Biochemist: The target is a DUF503 domain-containing protein from Thermotogales.

Target sequence: MDVIEPMVVAYGNILIRLFGVNSLKEKRSIVRSLVNDLRKQFEISVIESGRQDSKDYVLIGIAFATLNESDAEAKFDTIENYVEGRYTIEEFTYDYHHF

Starting minibinder: HEVDVDELSPEEKRRLKRILRAALRLLEEDLREYGVNPDEGEVEPEEEEDEEGIRRYRDRLRKFEIIRRARRLLRRLQ

Here is the predicted structure of the unmutated complex.
Amino acid sequence: MDVIEPMVVAYGNILIRLFGVNSLKEKRSIVRSLVNDLRKQFEISVIESGRQDSKDYVLIGIAFATLNESDAEAKFDTIENYVEGRYTIEEFTYDYHHF
Amino acid sequence: HEVDVDELSPEEKRRLKRILRAALRLLEEDLREYGVNPDEGEVEPEEEEDEEGIRRYRDRLRKFEIIRRARRLLRRLQ
């Protein structure tokens, strides 16, 4: 089974605006839940990539591999729709590279 | 499709470095949360015969292969 080639590596950043969050403890709970949900749903690597000291924003970094560029674009779109259904996306940027 | 780094513009090099560094950071961090050392080259195959074990092995191989390729290309971009 050829699990390796061709391969596209993809990276994205999702800036999410939060409303009504009153503490960093409350934010960390939200972030933990979101990160775990994304990992389970999409088979992607996910971290909180910045804005850790903000109650009003979450910055999520994601990375994954696909067989081709079309699959990468489709996966970003699906992730965006999932997150948009639950949170307010302030900015979603991404890029990828075909090996 | 080997990338010829000598043919890349400065802007193209910056873009490629950015995506590779960002992807590496995430993939390496994810493996460390698993308790797996991302600095190891290949993960030796386990002789597991059930479907779950095979799937886990293939997922690990894919992550390590991406890391390997990204690291190699970054060295060439330096």

Structural biologist: All the structures and effects of sequence changes here are computed predictions, not measurements.

Biochemist: With proline in place of the binder's Ile66, is predicted binding better, worse or the same?

Structural biologist: Worse. Ile66, in the second helix, rests against the target's Val9 and Ala65. The mutant has no reliable placement on the target. Proline probably gives up some of that hydrophobic contact and, lacking a backbone amide hydrogen, may also disturb the helix.

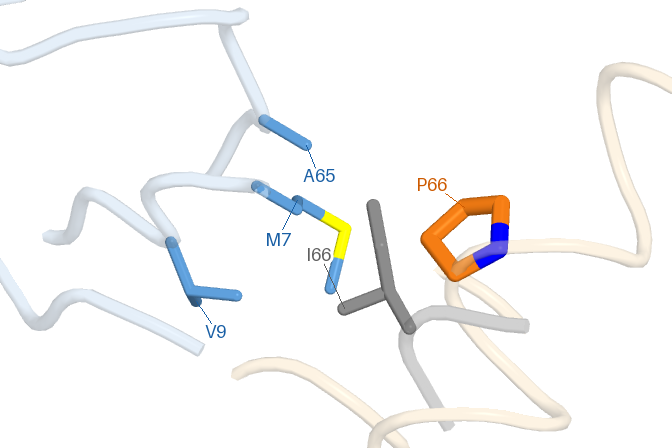
Proline (orange) in place of binder Ile66 (gray), with target Met7, Val9 and Ala65 in blue. The close-ups each come from a single predicted structure, whose polar contacts are dashed; the description keeps to bonds found in a majority of the models.

Biochemist: Would you expect histidine in place of the binder's Ile19 to destabilise the complex?

Structural biologist: Yes, it is likely destabilised. From the first helix, Ile19 lies against the target's Asp95 and Tyr96. With histidine, the binding arrangement becomes uncertain. A flat, polar ring may be a poor substitute for a branched hydrocarbon here.

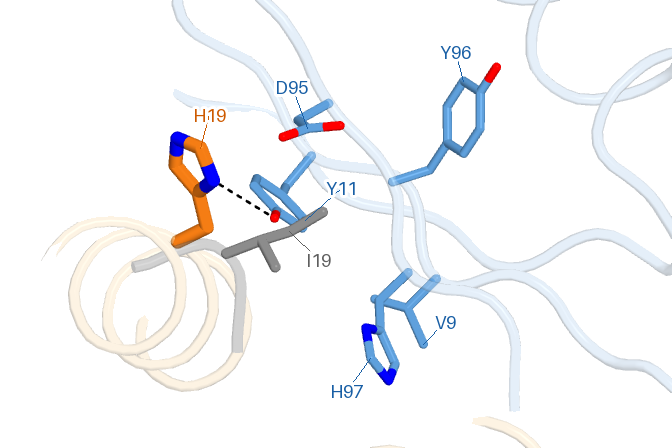
Histidine in place of binder Ile19, with target Tyr11, Asp95, Tyr96 and His97.

Biochemist: Does methionine in place of the binder's Ala70 improve binding?

Structural biologist: No, the prediction is a regression. Ala70, in the second helix, only grazes the target's Phe99. A longer side chain could crowd that spot, but the mutant's structure is too uncertain to confirm it.

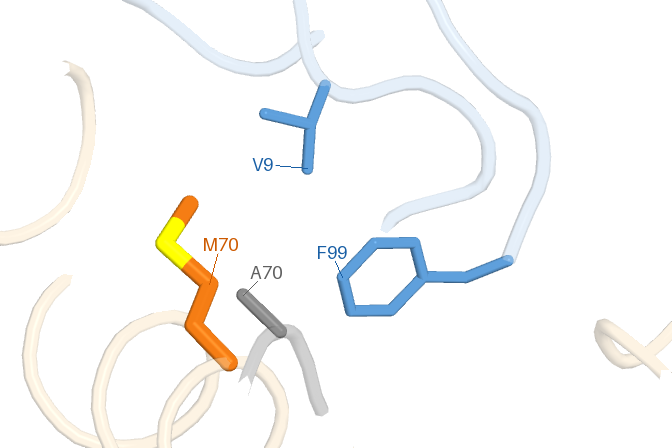
Methionine in place of binder Ala70, with target Val9 and Phe99.

Biochemist: Is arginine in place of the binder's Ile19 enhancing, neutral or detrimental for predicted affinity?

Structural biologist: Roughly neutral, so the starting design remains the running best. Arginine's flexible stem might stand in for isoleucine against the target's Asp95 and Tyr96, and its charge could suit the aspartate. Without a dependable model of the complex, though, I can't claim a salt bridge.

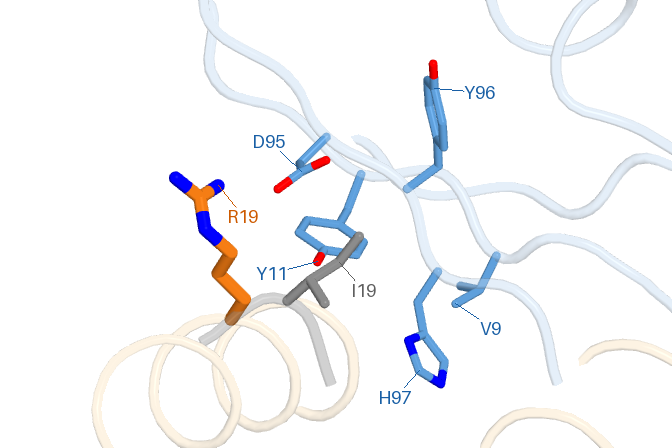
Arginine in place of binder Ile19, with target Tyr11, Asp95, Tyr96 and His97.

Biochemist: How does a binder with glutamine in place of Leu26 and threonine in place of Ile66 compare with the running best?

Structural biologist: It is predicted to bind worse. Leu26, in the first helix, covers a largely hydrophobic patch on the target's strands, formed by Tyr11, Ile47, Gly61, Ile62 and Ala63. Ile66 covers the target's Val9 and Ala65. Both replacements bring polar groups that are probably costly to bury, but the new contacts are unclear and I can't divide the blame.

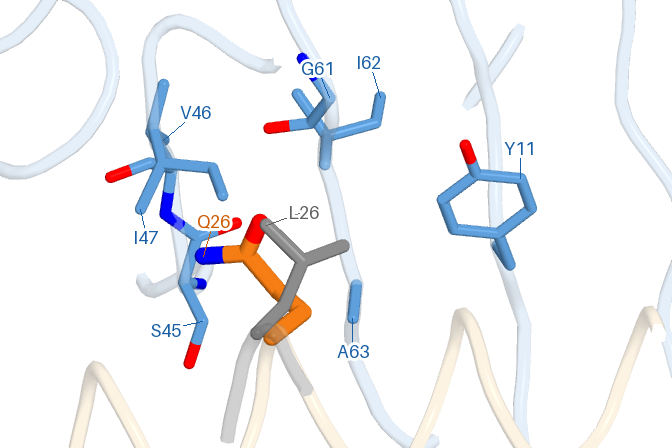
Glutamine in place of binder Leu26, overlaid on the earlier pose, with target Tyr11, Ile47, Gly61, Ile62 and Ala63.

Biochemist: Would methionine in place of the binder's Ile66 make the complex less stable?

Structural biologist: Yes, that is the prediction. Isoleucine's fit against the target's Val9 and Ala65 gives way to an ill-defined arrangement. Methionine is hydrophobic too, so I infer that this site also cares about shape and prefers the compact, branched side chain.

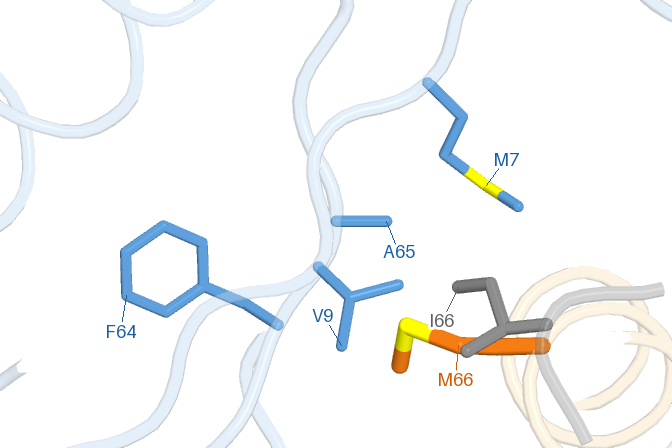
Methionine in place of binder Ile66, with target Met7, Val9, Phe64 and Ala65.

Biochemist: Is isoleucine in place of the binder's Arg25 an improvement?

Structural biologist: No, predicted binding is about the same. Arg25, in the first helix, only brushes the target's Ile47 and Ser49, so there may be little to lose. Where the isoleucine would sit is unresolved.

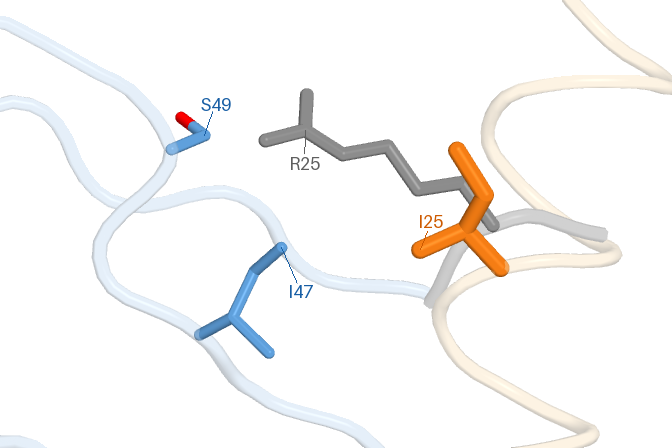
Isoleucine in place of binder Arg25, with target Ile47 and Ser49.

Biochemist: How would you classify methionine in place of that same Arg25?

Structural biologist: Neutral for expected affinity, again with no trustworthy placement. Neither a branched nor a flexible hydrophobic residue improves on arginine's glancing contact with the target's Ile47 and Ser49, which suggests a peripheral position in this design.

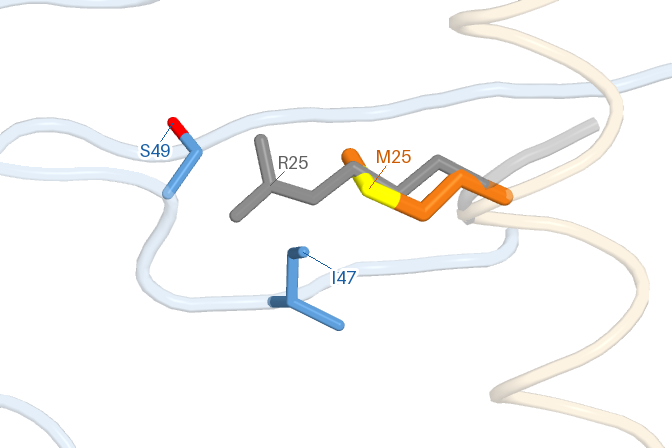
Methionine in place of binder Arg25, with target Ile47 and Ser49.

Biochemist: Is arginine in place of the binder's Leu73 better, worse or the same?

Structural biologist: About the same in predicted binding. Leu73, in the second helix, leans on the target's His97. Arginine instead hydrogen-bonds to that histidine and lies against nearby Phe99. Binder Ile66 also reaches Phe99, while binder Glu65 leaves the target's Ile4. The gains and losses may cancel, and leucine stays.

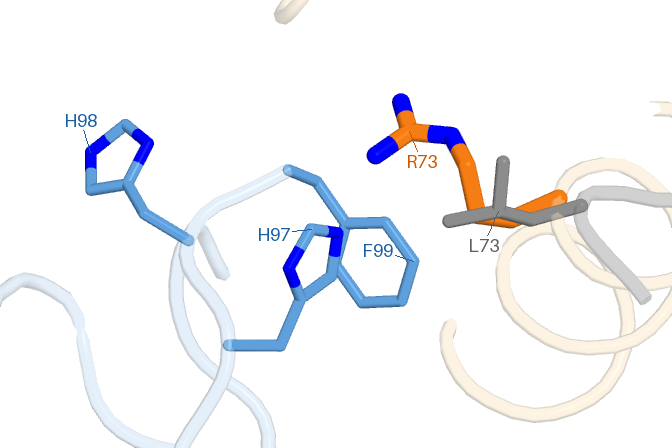
Arginine in place of binder Leu73, with target His97, His98 and Phe99.

Biochemist: Take the binder with glutamate in place of Arg25 and isoleucine in place of Ala70. Would you expect a less stable complex?

Structural biologist: Yes, it is likely destabilised. The original residues make only light contact, Arg25 with the target's Ile47 and Ser49, and Ala70 with its Phe99. The mutant can't be positioned with confidence. Crowding at position 70 would agree with the methionine result there, but the charge reversal at 25 could also contribute.

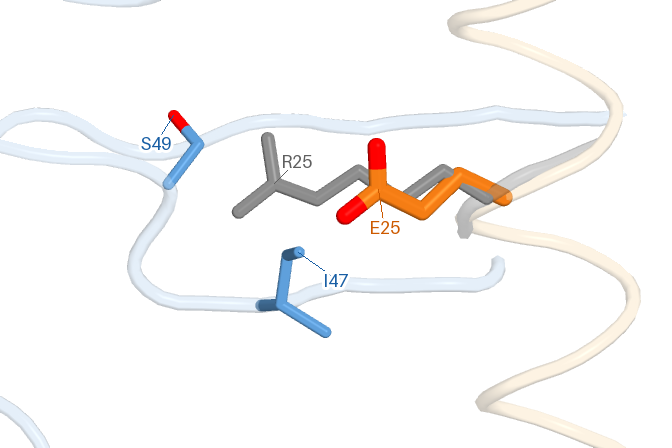
Glutamate in place of binder Arg25, overlaid on the earlier pose, with target Ile47 and Ser49.

Biochemist: Does tyrosine in place of the binder's Ile19 improve binding?

Structural biologist: No, it is a predicted regression. No clear arrangement replaces isoleucine's contact with the target's Asp95 and Tyr96. Since histidine also loses ground while arginine is tolerated, a rigid ring seems a likelier problem than size alone.

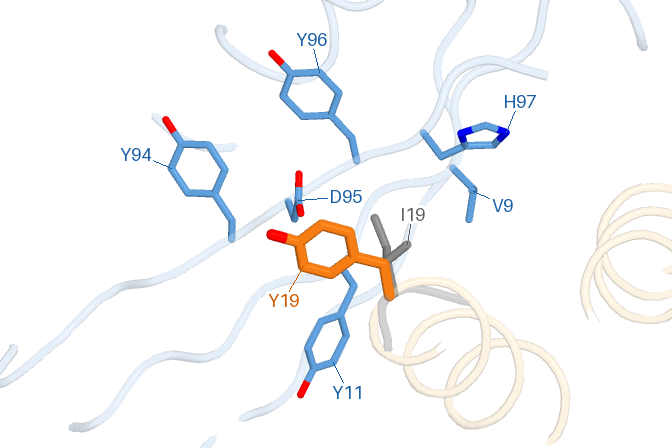
Tyrosine in place of binder Ile19, overlaid on the earlier pose, with target Tyr11, Asp95, Tyr96 and His97.

Biochemist: Classify arginine in place of the binder's Ala22: enhancing, neutral or detrimental?

Structural biologist: Strongly enhancing for predicted affinity, and this mutant becomes the running best. Both residues, in the first helix, meet the target's Tyr11, but the longer side chain may cover its ring more fully. Elsewhere, binder Arg69 gains contact with target Met7 and binder Leu73 with target Phe99, while binder Glu65 loses target Ile4.

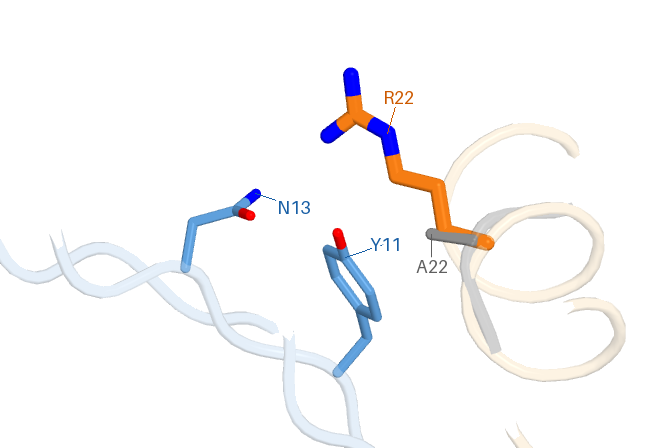
Arginine in place of binder Ala22, with target Tyr11 and Asn13.

Biochemist: Against that new running best, how does isoleucine in place of the binder's Ala23 fare?

Structural biologist: Predicted binding is worse. Ala23, in the first helix, skims the target's Val9, Ala10, Tyr11 and Ala63. Isoleucine presses on Val9 and Tyr11, and the binder shifts. Its Leu20 and Ala70 gain target Phe99, and its Glu29 gains target Ile47. However, target Asp95 loses both its salt bridge to binder Arg15 and its contact with binder Ile19, and target His97 loses binder Leu16. The extra bulk seems to lever that end of the helix away.

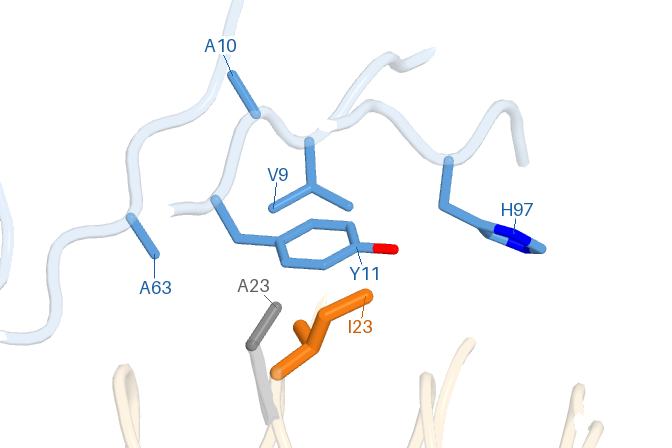
Isoleucine in place of binder Ala23, with target Val9, Ala10, Tyr11 and Ala63.

Biochemist: Would you expect isoleucine in place of the binder's Leu26 to destabilise the complex?

Structural biologist: No, it is likely stabilised, and Ile26 joins Arg22 in the running best. It keeps leucine's contacts with the target's Ile47, Gly61, Ile62 and Ala63, trading Tyr11 for Ser45. Binder Ile19 now meets target His97, binder Glu29 meets target Ile47, and binder Arg25 hydrogen-bonds to the backbone of target Ser49, although binder Leu73 loses His97. Branching closer to the backbone may seat the helix better on the strands.

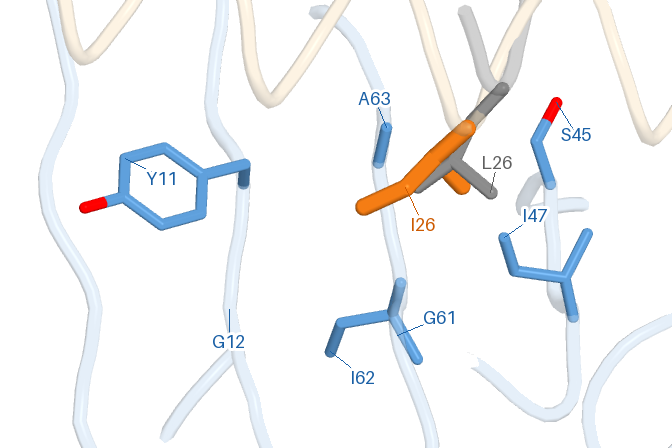
Isoleucine in place of binder Leu26, with target Tyr11, Ser45, Ile47, Gly61, Ile62 and Ala63.

Biochemist: Is the binder improved by glutamine in place of Tyr34 together with isoleucine in place of Arg58?

Structural biologist: Yes, predicted binding improves, and both are carried forward. Position 34, in the first helix, only grazes the target's Arg39 before and after. Position 58, in the second, has no consistent target contact either way. Binder Glu65 gains target Met7, while binder Asp59 comes close to target Glu43, a pairing of like charges. These contacts don't explain the gain, and neither replacement can be credited alone.

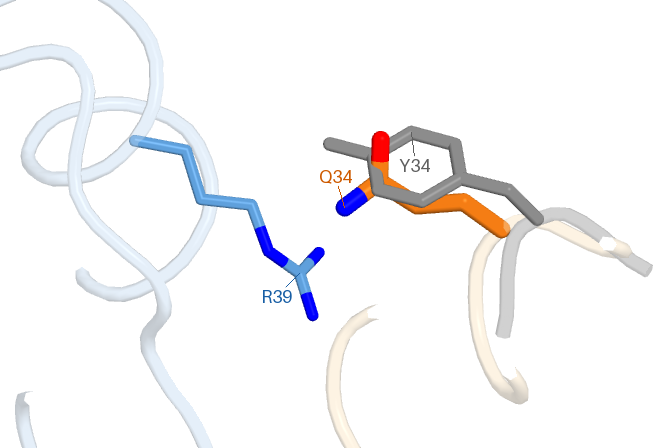
Glutamine in place of binder Tyr34, with target Arg39.

Biochemist: How would you classify a binder with lysine in place of Glu33 and glutamate in place of Arg69?

Structural biologist: The pair is strongly detrimental to predicted affinity. Glu33, in the first helix, forms a salt bridge with the target's Arg39. Arg69, in the second, hydrogen-bonds to the backbone of the target's Glu5 and lies against its Met7 and Phe99. The mutant has no well-defined binding mode. Lysine would probably repel Arg39, and glutamate can't donate arginine's hydrogen bond, so either reversal or both could be responsible.

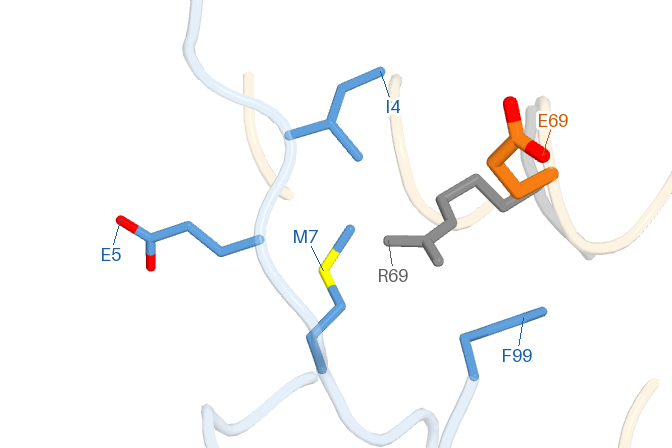
Glutamate in place of binder Arg69, overlaid on the earlier pose, with target Ile4, Glu5, Met7 and Phe99.

Biochemist: Is isoleucine in place of the binder's Arg22 better, worse or the same as the running best?

Structural biologist: Modelled binding is about the same, so arginine stays. In this design it both rests on the target's Tyr11 and hydrogen-bonds to it, whereas isoleucine keeps only the packing. That suggests the earlier gain over alanine owes more to covering the ring than to charge or hydrogen bonding.

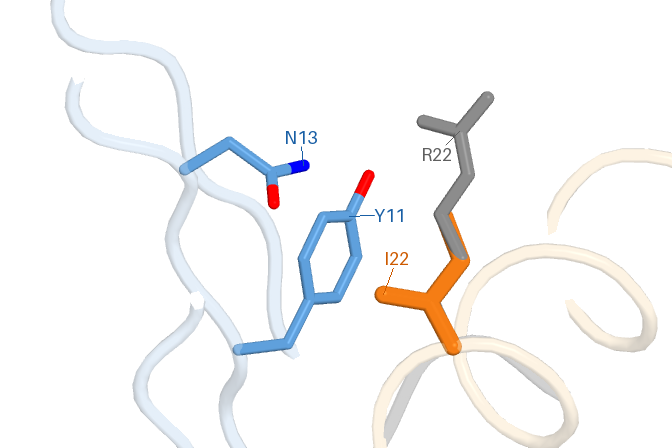
Isoleucine in place of binder Arg22, with target Tyr11 and Asn13.

Biochemist: Would glutamine in place of the binder's Asp30 destabilise the complex?

Structural biologist: Yes, a large loss is predicted. From the first helix, Asp30 forms a salt bridge with the target's Arg39, touches and hydrogen-bonds to its Ser45, and hydrogen-bonds to the backbone of its Val46. Glutamine's contacts can't be assigned reliably. Being neutral and longer, it would give up the salt bridge and probably misalign the hydrogen bonds.

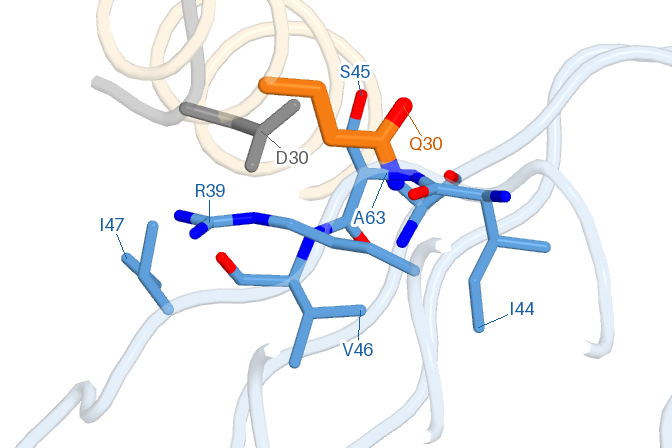
Glutamine in place of binder Asp30, overlaid on the earlier pose, with target Arg39, Ser45 and Val46.

Biochemist: Which design is best overall?

Structural biologist: The one with arginine in place of Ala22, isoleucine in place of Leu26, glutamine in place of Tyr34 and isoleucine in place of Arg58. It is predicted to bind far better than the start, with a confidently modelled interface.

Its sequence: HEVDVDELSPEEKRRLKRILRRALRILEEDLREQGVNPDEGEVEPEEEEDEEGIRRYIDRLRKFEIIRRARRLLRRLQ

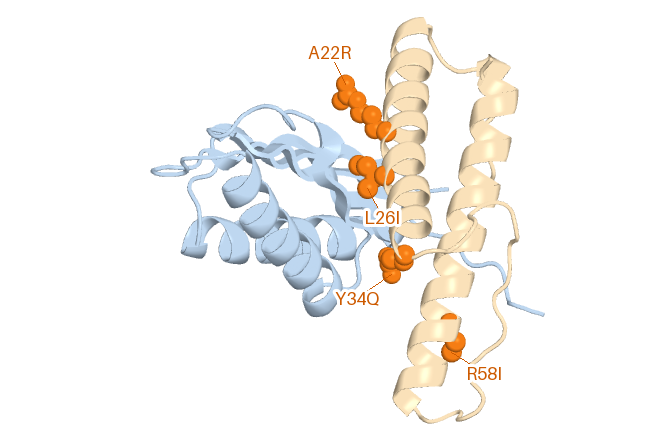
The whole final complex, with the target pale blue, the binder pale orange and the side chains that differ from the start as orange spheres.

Biochemist: What does this target want from a binder?

Structural biologist: The predictions favor branched hydrophobic residues against its strands: Ile19 by the target's Tyr11 and Asp95 to His97, Ile26 on the patch around its Ile47 and Ala63, and Ile66 by its Val9 and Ala65. Binder position 22 does best with something larger than alanine against Tyr11, and arginine and isoleucine serve about equally.

They also favor keeping the binder's Asp30 facing the target's Arg39, Ser45 and Val46. Binder Glu33 and Arg69 look worth keeping too, though the evidence covers them only as a pair. Positions 25 and 73 tolerate some change, at least in the starting design.

On the binder, the predictions argue against rings at 19, extra bulk at 23 or 70, proline or methionine at 66, polar residues at 26 and 66 together, glutamine at 30, and reversing the charges at 33 and 69 together.